The binder, an antibody Fv, covered a surface of helix, strand and loop on a DUF2093 domain-containing protein from Asticcacaulis. The structures and binding effects described here came from prediction, not measurement.

Target sequence: MNMHSPPPLPDQAVLHYGDGEYTIMRPGKFVLCAVSGKRVPLEALRYWNPRSQEAFAGPEEAMQRWKSLNL

Starting design: VH: QVQLVQSGAEVKKPGASVKVSCKASGYTFTIYFMHWVRQAPGQGLEWMGYIVLPVDYTEYNQKFKDRVTMTRDTSTSTVYMELSSLRSEDTAVYYCARLNPFTLKHFYWGQGTLVTVSS VL: DVVMTQSPLSLPVTLGQPASISCRSSQSLLDSDGDSLLHWFQQRPGQSPRRLIYKASSRASGVPDRFSGSGSGTDFTLKISRVEAEDVGVYYCSQTLQGKFTFGGGTKVEIK

Predicted structure:
């Protein structure tokens, strides 16, 4: 079933994150926060890491992830 | 394009405090580190610490830990650096500098604020 | 604590000739992805610093291609392939492991 990664949830978007923007690879309504697992609607999405291609629910989750990678 | 505009020059007496502001313009899509770096006359660059926007997180150089406070006002995109118990050796140009901590790609400096501490 | 050592402290140069500045770190600056977290800054007289190079060899936006960075781990070099008058100033290396900056002592470049 999940040989390498789980399939996207229904209506889960797949994005490619750039420095200050993203492009839509698969249409959908939300992405998952890499820290909390919460659904983040695309219209509310403000925080991501282009290097790891991870999205975050908010700035606290982004900071928590940065600390885990660098400290 | 991002610009950082700092408050104007200050003259202070020993024992006083100074609060320097740094206002960012431009749009934000991630967390940013706002660093503070100072430069005494004829000397090199000295890192003082950073504050994260928009979260409540700071990291200070141990040399300044007991005298420096960095704060932010997210609604105006402004950070503040306050240095207390000023001494003559605190005379310097104080710079703010903004960095995306994930990519390191974009890095912006303010114009600097001269703080003069004299008796 | 990381110590950053630059050489030379003063570098008189001739217009149109190459120049080279060395920076050494007391510890490896490699991160977990194999990038060296080393920056080069230029400060022209009376101006704010500006970044020339990040991650040891990546040129910042708007920086002329006569500037190049090289090195990895602990030993780094900034090269100017052909010095121009506007290149006068002080050059600093700095590391940013764990988000903190440590600056070298600077190298003053001046036309002889």
């Amino acid at each position: 079933m999940n040989m390498h990664s789980p399939p996207p949830l229904p209506d889960q978007a797949v994005l490619h994150y750039g420095d200050g923007e993203y492009t839509i690879m698969r249409p959908g309504k939300f992405v998952l926060c890499a820290v909390s697992g919460k659904r983040v609607p695309l219209e509310a999405l403000r925080y991501w890491n282009p290097r790891s291609q991870e999205a975050f629910a908010g700035p606290e989750e982004a900071m928590q992830r940065w600390k885990s990678l660098n400290l | 394009q991002v610009q950082l505009v700092q408050s104007g020059a200050e003259v202070k007496k020993p024992g006083a405090s100074v609060k320097v502001s740094c206002k960012a313009s431009g749009y934000t899509f991630t967390i940013y580190f706002m660093h503070w770096v100072r430069q005494a006359p004829g000397q090199g660059l000295e890192w003082m610490g950073y504050i994260v926007l928009p979260v409540d997180y700071t990291e200070y150089n141990q040399k300044f830990k007991d005298r420096v406070t960095m704060t932010r006002d997210t609604s105006t995109s402004t950070v503040y650096m306050e240095l207390s118990s000023l001494r003559s050796e605190d005379t310097a140009v104080y710079y703010c500098a903004r960095l995306n901590p994930f990519t390191l790609k974009h890095f912006y400096w303010g114009q600097g604020t001269l703080v003069t501490v004299s008796s | 604590d990381v110590v950053m050592t630059q050489s030379p402290l003063s570098l008189p140069v001739t217009l149109g000739q190459p120049a080279s500045i060395s920076c050494r770190s007391s510890q490896s600056l490699l991160d977990s992805d194999g990038d060296s977290l080393l920056h080069w800054f230029q400060q022209r007289p009376g101006q704010s610093p500006r970044r020339l190079i990040y991650k040891a060899s990546s040129r910042a936006s708007g920086v002329p291609d006569r500037f190049s960075g090289s090195g990895s781990g602990t030993d780094f070099t900034l090269k100017i392939s052909r010095v121009e008058a506007e290149d006068v100033g002080v050059y600093y290396c700095s590391q940013t492991l764990q988000g903190k900056f440590t600056f070298g002592g600077g190298t003053k470049v001046e036309i002889k």

Residues are numbered sequentially along each chain. At the start, the heavy-chain loops lay across the target's helical Pro59, Met63 and Trp66 and its strand residues Tyr47, Trp48 and Phe56. The light chain met the target's Arg51 and terminal Leu71.

## Trial 1

When heavy-chain F29W, V55Y and P101K were introduced, predicted binding weakened greatly. In the binder, Phe29 (CDR-H1) had rested on target Gly20 and Trp48, Val55 (CDR-H2) on target Pro59, Glu60 and Met63, and Pro101 (CDR-H3) on target Trp66, with a backbone hydrogen bond. The variant could not be placed reliably. Its larger side chains may have crowded the interface, and the starting design remained the running best.

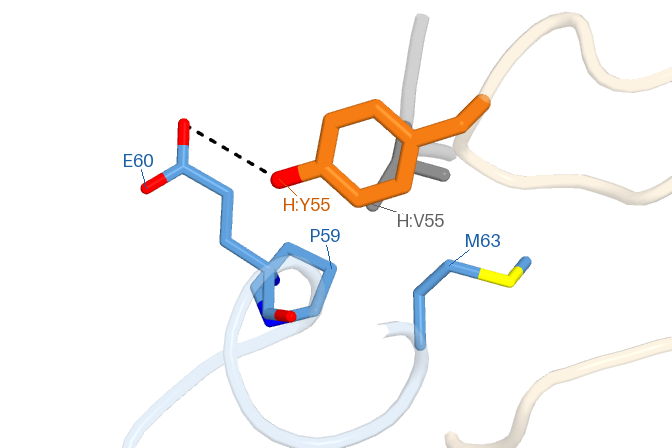
Heavy-chain V55Y near target Pro59, Glu60 and Met63, with the old side chain gray, the new one orange and the target's residues blue. Each close-up shows one of several predicted models, with close polar atoms joined by dashes; the text counts only contacts that most of the models share.

## Trial 2

Binding with heavy-chain Y27R and V52G was predicted to worsen sharply. Heavy-chain Tyr27 (CDR-H1) had grazed target Arg46, and heavy-chain Val52 (CDR-H2) had lain against target Met63. No dependable complex emerged. Like charges near the arginine or lost hydrophobic cover on the methionine could have been responsible.

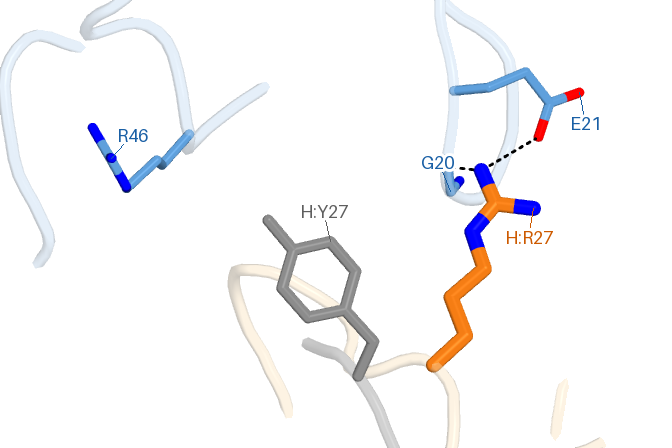
Heavy-chain Y27R near target Gly20, Glu21 and Arg46.

## Trial 3

According to the model, heavy-chain F29D, F33S and Y57F likely diminished binding greatly. The first mutation put a charge where a ring had met target Trp48, the second removed a CDR-H1 ring from target Met63 and Trp66, and the third took a hydroxyl from the CDR-H2 tyrosine beside target Met63 and Lys67. The binding position became uncertain, plausibly through lost aromatic packing.

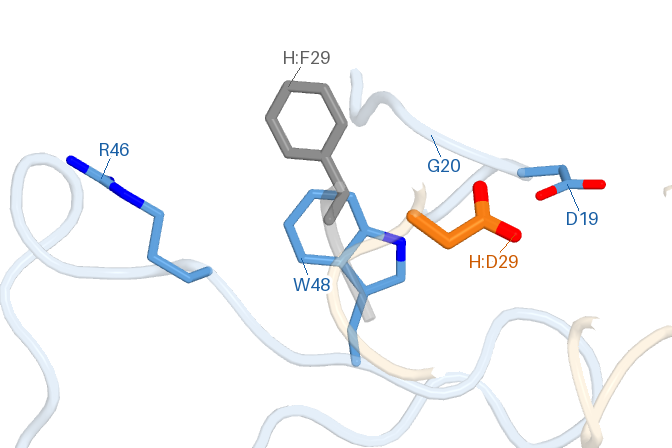
Heavy-chain F29D, laid onto the earlier design's pose, near target Asp19, Gly20, Arg46 and Trp48.

## Trial 4

Introducing heavy-chain V55P and Y57G weakened computed binding severely. Both original side chains had covered the target helix around Met63. Proline restricts the backbone and glycine offers no side chain, so CDR-H2 may have lost both shape and surface, although no reliable structure was available to show this.

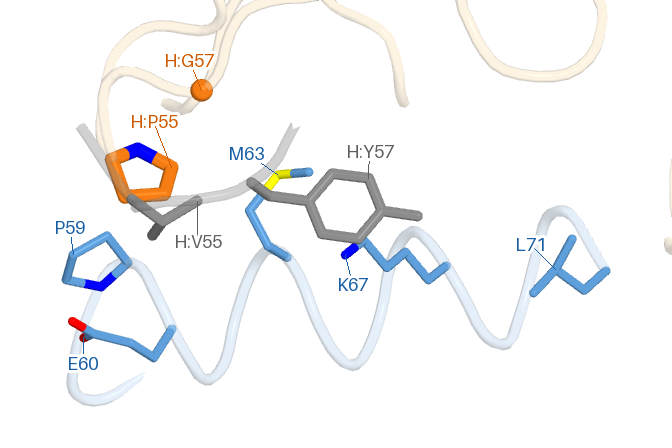
Heavy-chain V55P and Y57G near target Pro59, Glu60, Met63 and Lys67.

## Trial 5

Predicted binding with heavy-chain F29Y, Y50F and V55T held about level. Heavy-chain Tyr29 kept the contacts with target Gly20 and Trp48, reached target Pro50, and hydrogen-bonded to target Asp19 and the Trp48 backbone. In CDR-H2, Phe50 lost a faint contact with target Trp66, and the more polar Thr55 retained only target Pro59. Gains and losses may have cancelled, and the mutations were not kept.

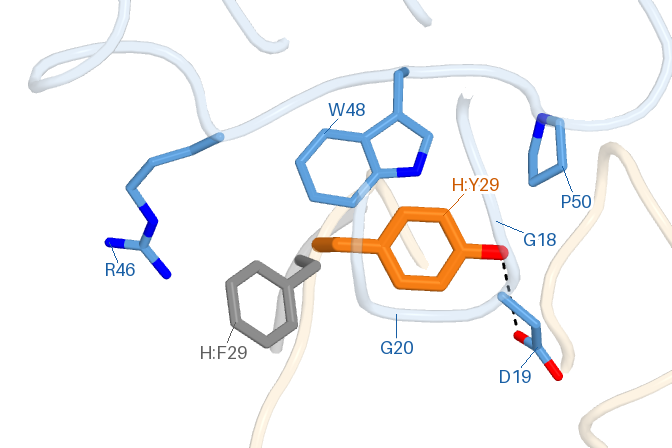
Heavy-chain F29Y near target Asp19, Gly20, Trp48 and Pro50.

## Trial 6

The model indicated that heavy-chain Y50S, Y57W and F102I likely reduced binding by a wide margin. Heavy-chain Phe102 (CDR-H3) had nestled among target Asn49, Phe56, Ala62 and Trp66, a site that seemed suited to a flat ring. The variant had no trustworthy placement, and the smaller residue at heavy-chain position 50 or the bulkier one at 57 could also have contributed.

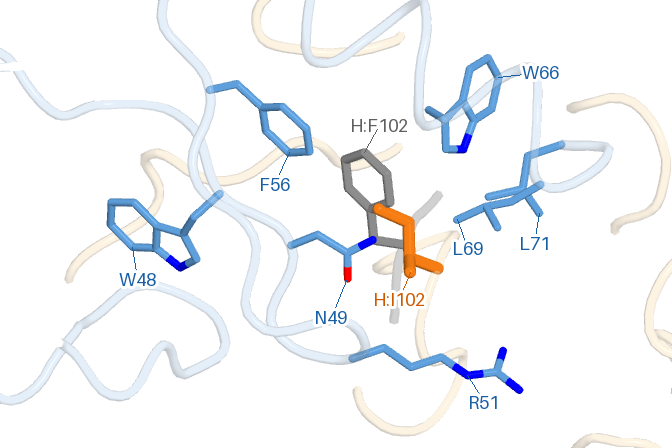
Heavy-chain F102I near target Asn49, Phe56 and Trp66.

## Trial 7

With heavy-chain V55Y and F102L and light-chain Q98L introduced, expected binding fell steeply. Light-chain Gln98 (CDR-L3) had touched target Leu71, but the new contacts could not be established. Leucine, like isoleucine, may have been a poor substitute for the ring of heavy-chain Phe102. However, V55Y had also appeared in trial 1, so the cause remained open.

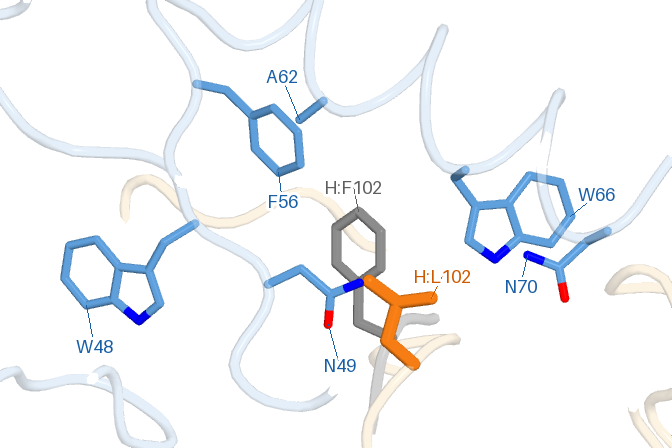
Heavy-chain F102L, laid onto the earlier design's pose, near target Asn49, Phe56, Ala62 and Trp66.

## Trial 8

Binding with heavy-chain P54S and light-chain D33F was predicted to improve. In CDR-L1, Phe33 gave up the aspartate's salt bridge to target Arg51 but spread across target Arg51, Ser52, Leu69 and Leu71. Heavy-chain Phe102 and light-chain Asp31 gained contact with target Leu71, which light-chain Gln98 released, and light-chain Leu30 formed a backbone hydrogen bond to target Asn70.

In CDR-H2, Ser54 kept target Pro59 but lost target Tyr47, and heavy-chain His106 lost its hydrogen bond to target Asp19. Burial of the target's terminal leucines plausibly outweighed these losses, although neither mutation was tried alone. Both were carried forward in the new running best.

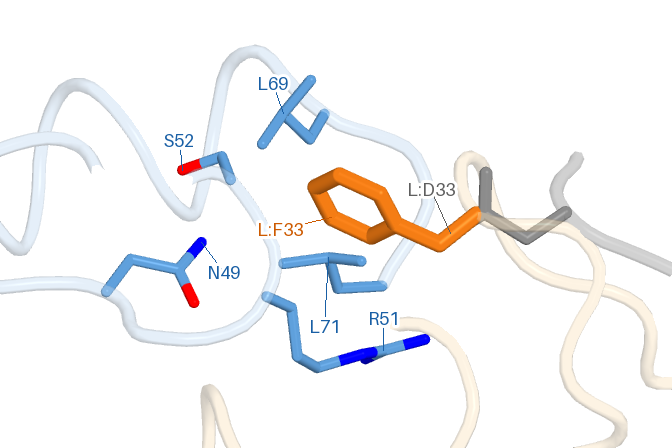
Light-chain D33F near target Arg51, Ser52, Leu69 and Leu71.

## Trial 9

By the model's account, light-chain D31P and L37T likely diminished binding greatly. Both CDR-L1 residues had touched target Leu71, and the aspartate had formed a salt bridge with target Arg51. Neither replacement kept a stable contact, and heavy-chain Phe102 also lost its links to those target residues. Charge pairing and hydrophobic cover were apparently removed together.

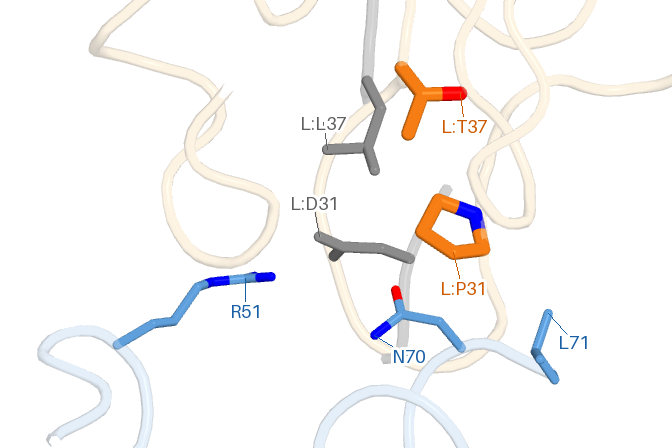
Light-chain D31P and L37T near target Arg51, Asn70 and Leu71.

## Trial 10

When heavy-chain N100D and light-chain G99I were introduced, modelled binding weakened markedly. Heavy-chain Asn100 (CDR-H3) had brushed target Asp19, whereas the aspartate made no lasting contact, perhaps through charge repulsion. Light-chain Ile99 (CDR-L3) pressed on target Trp66, which glycine had only skimmed. Despite gains elsewhere, heavy-chain Pro101 and Thr103 lost hydrogen bonds to target Trp66 and Asp19, respectively, suggesting that CDR-H3 had been disturbed.

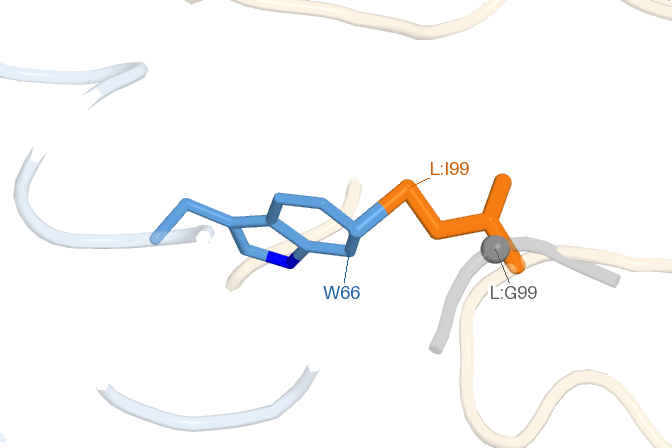
Light-chain G99I near target Trp66.

## Trial 11

Computed binding with heavy-chain I31L and light-chain G99D worsened greatly. In CDR-H1, Leu31 kept target Ala62 and Met63 but lost target Tyr47 and Pro59. Light-chain Asp99 lay against target Trp66, while heavy-chain Phe102 left target Leu71, as in trial 10. That recurrence suggested that a side chain at light-chain position 99 disrupted the packing nearby.

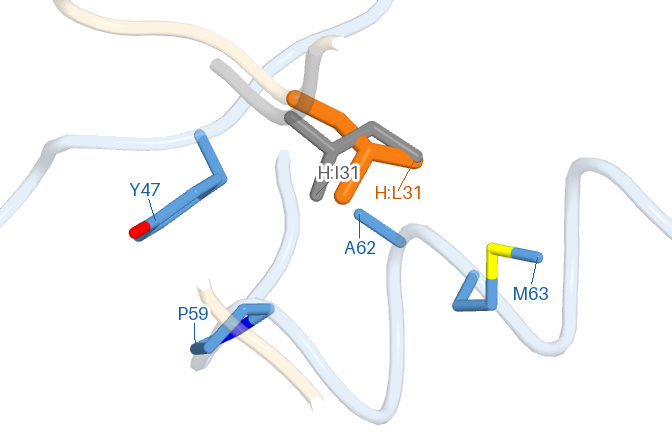
Heavy-chain I31L near target Tyr47, Pro59, Ala62 and Met63.

## Trial 12

The prediction was that light-chain F33G and D35H likely diminished binding. Glycine abandoned the phenylalanine's contacts, and histidine, also in CDR-L1, only skimmed target Arg51 where aspartate had formed a salt bridge. The neighboring contacts gained in trial 8 vanished too, consistent with the ring having steadied the target's tail.

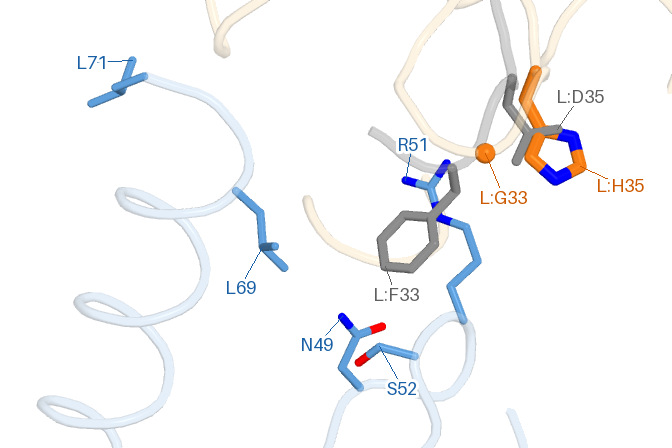
Light-chain F33G and D35H near target Arg51, Ser52, Leu69 and Leu71.

## Trial 13

Introducing heavy-chain T30G and light-chain S32V left predicted binding about the same. In CDR-H1, Gly30 formed a backbone hydrogen bond with target Arg46, which threonine had hardly touched. In CDR-L1, Val32 kept target Leu69 but lost the serine's hydrogen bonds to target Asn70, and light-chain Leu30 and Leu37 also let go of the target's tail. The effects may have offset each other, and the running best was unchanged.

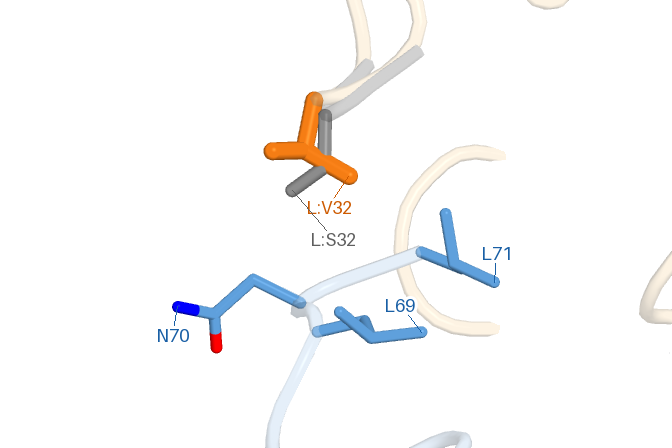
Light-chain S32V near target Leu69, Asn70 and Leu71.

## Trial 14

Binding with heavy-chain H106Y and light-chain D31N was expected to worsen. In CDR-H3, Tyr106 lay against target Asp19 as histidine had. Light-chain Asn31 still touched target Leu71 but, being neutral, lost the salt bridge to target Arg51. Nearby hydrogen bonds were both gained and lost, leaving the missing charge as a plausible cause.

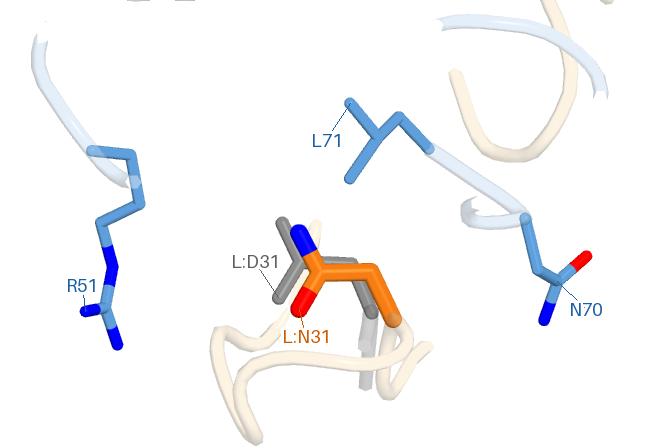
Light-chain D31N near target Arg51, Asn70 and Leu71.

## Trial 15

In the model, heavy-chain F29L and I31Q with light-chain D35E likely reduced binding. Heavy-chain Leu29 lost the ring's contacts with target Arg46 and Trp48, and the polar heavy-chain Gln31 kept only target Tyr47, leaving the helix. Light-chain Glu35 preserved the salt bridge to target Arg51, which pointed to lost CDR-H1 packing as the likelier explanation.

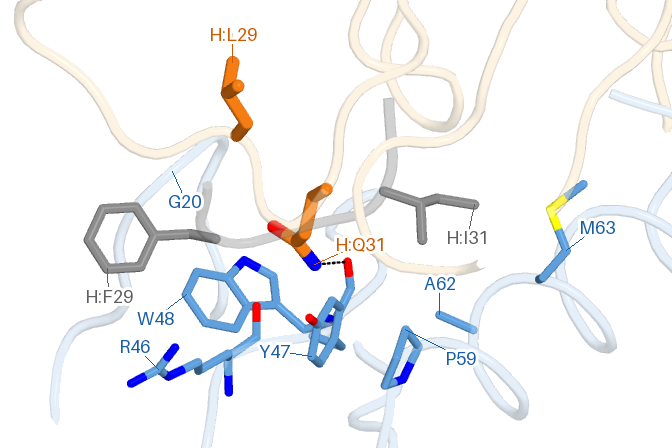
Heavy-chain F29L and I31Q near target Arg46, Tyr47, Trp48, Ala62 and Met63.

## Trial 16

When heavy-chain F29Y, T30G and I31L were introduced, predicted binding improved. In the binder, Tyr29 kept a ring on target Arg46 and Trp48, Gly30 again hydrogen-bonded to the target Arg46 backbone, and Leu31 covered target Ala62 and Met63 while losing target Tyr47 and Pro59. Glycine may have let the loop settle closer, though the contacts did not fully explain the gain.

Each mutation had appeared earlier with other partners and no net benefit, and the result for Leu31 cast further suspicion on light-chain G99D in trial 11. All three were carried forward in the new running best.

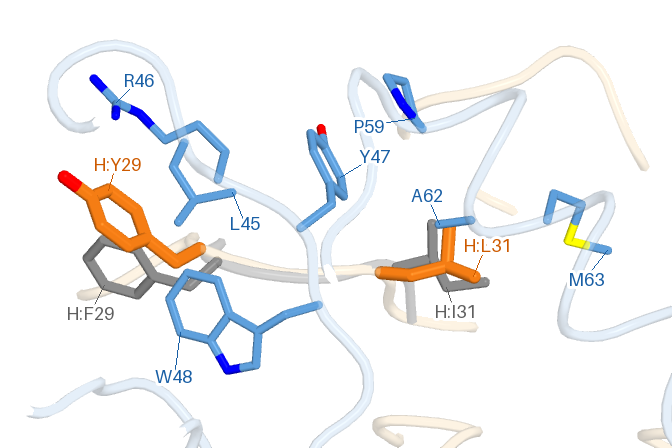
Heavy-chain F29Y and I31L near target Arg46, Trp48, Ala62 and Met63.

## Trial 17

Modelled binding with heavy-chain G30W and K105P worsened. Heavy-chain Trp30 lost the backbone bond to target Arg46 and merely grazed target Tyr47, so its bulk apparently brought little in return. In CDR-H3, Pro105 still touched target Asp19 but lacked lysine's complementary charge, and heavy-chain His106 lost contact with that aspartate. Neither mutation was kept.

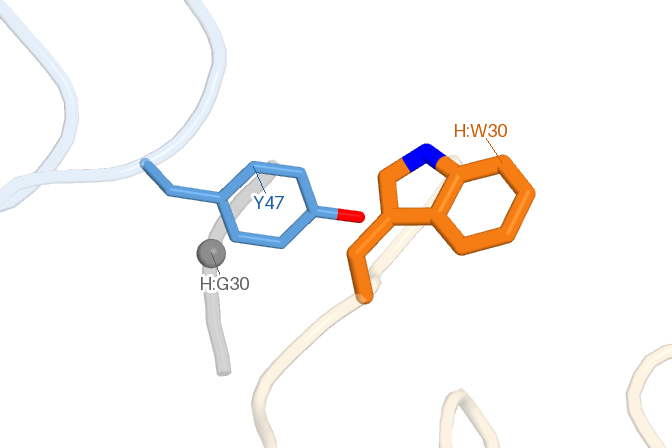
Heavy-chain G30W near target Tyr47, with the old binder laid onto the new pose.

## The final design

The best design overall came from trial 16 and carried heavy-chain F29Y, T30G, I31L and P54S with light-chain D33F. It was predicted to bind better than the start, with moderate confidence in the interface.

Final sequence: VH: QVQLVQSGAEVKKPGASVKVSCKASGYTYGLYFMHWVRQAPGQGLEWMGYIVLSVDYTEYNQKFKDRVTMTRDTSTSTVYMELSSLRSEDTAVYYCARLNPFTLKHFYWGQGTLVTVSS VL: DVVMTQSPLSLPVTLGQPASISCRSSQSLLDSFGDSLLHWFQQRPGQSPRRLIYKASSRASGVPDRFSGSGSGTDFTLKISRVEAEDVGVYYCSQTLQGKFTFGGGTKVEIK

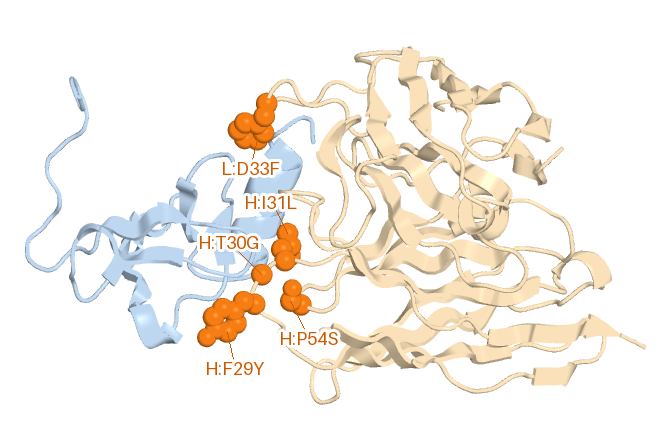
The final complex, with the target pale blue, the binder pale orange and side chains that differ from the start as orange spheres.

Because mutations came in groups, each preference was an inference. On the target's helix and strands, the predictions favored heavy-chain Phe102 among target Phe56, Ala62 and Trp66, phenylalanine or tyrosine at heavy-chain 29 against target Trp48, and glycine at heavy-chain 30 beside the target Arg46 backbone. Target Met63 was covered by aliphatic side chains at heavy-chain 31, 52 and 55 and aromatic ones at heavy-chain 33 and 57.

On the target's loops, the predictions favored a ring at light-chain 33 over target Leu69 and Leu71, with acidic residues at light-chain 31 and 35 pairing with target Arg51. They disfavored a side chain at light-chain 99, an acid at heavy-chain 100 near target Asp19, an aliphatic residue at heavy-chain 102, and tryptophan at heavy-chain 29 or 30.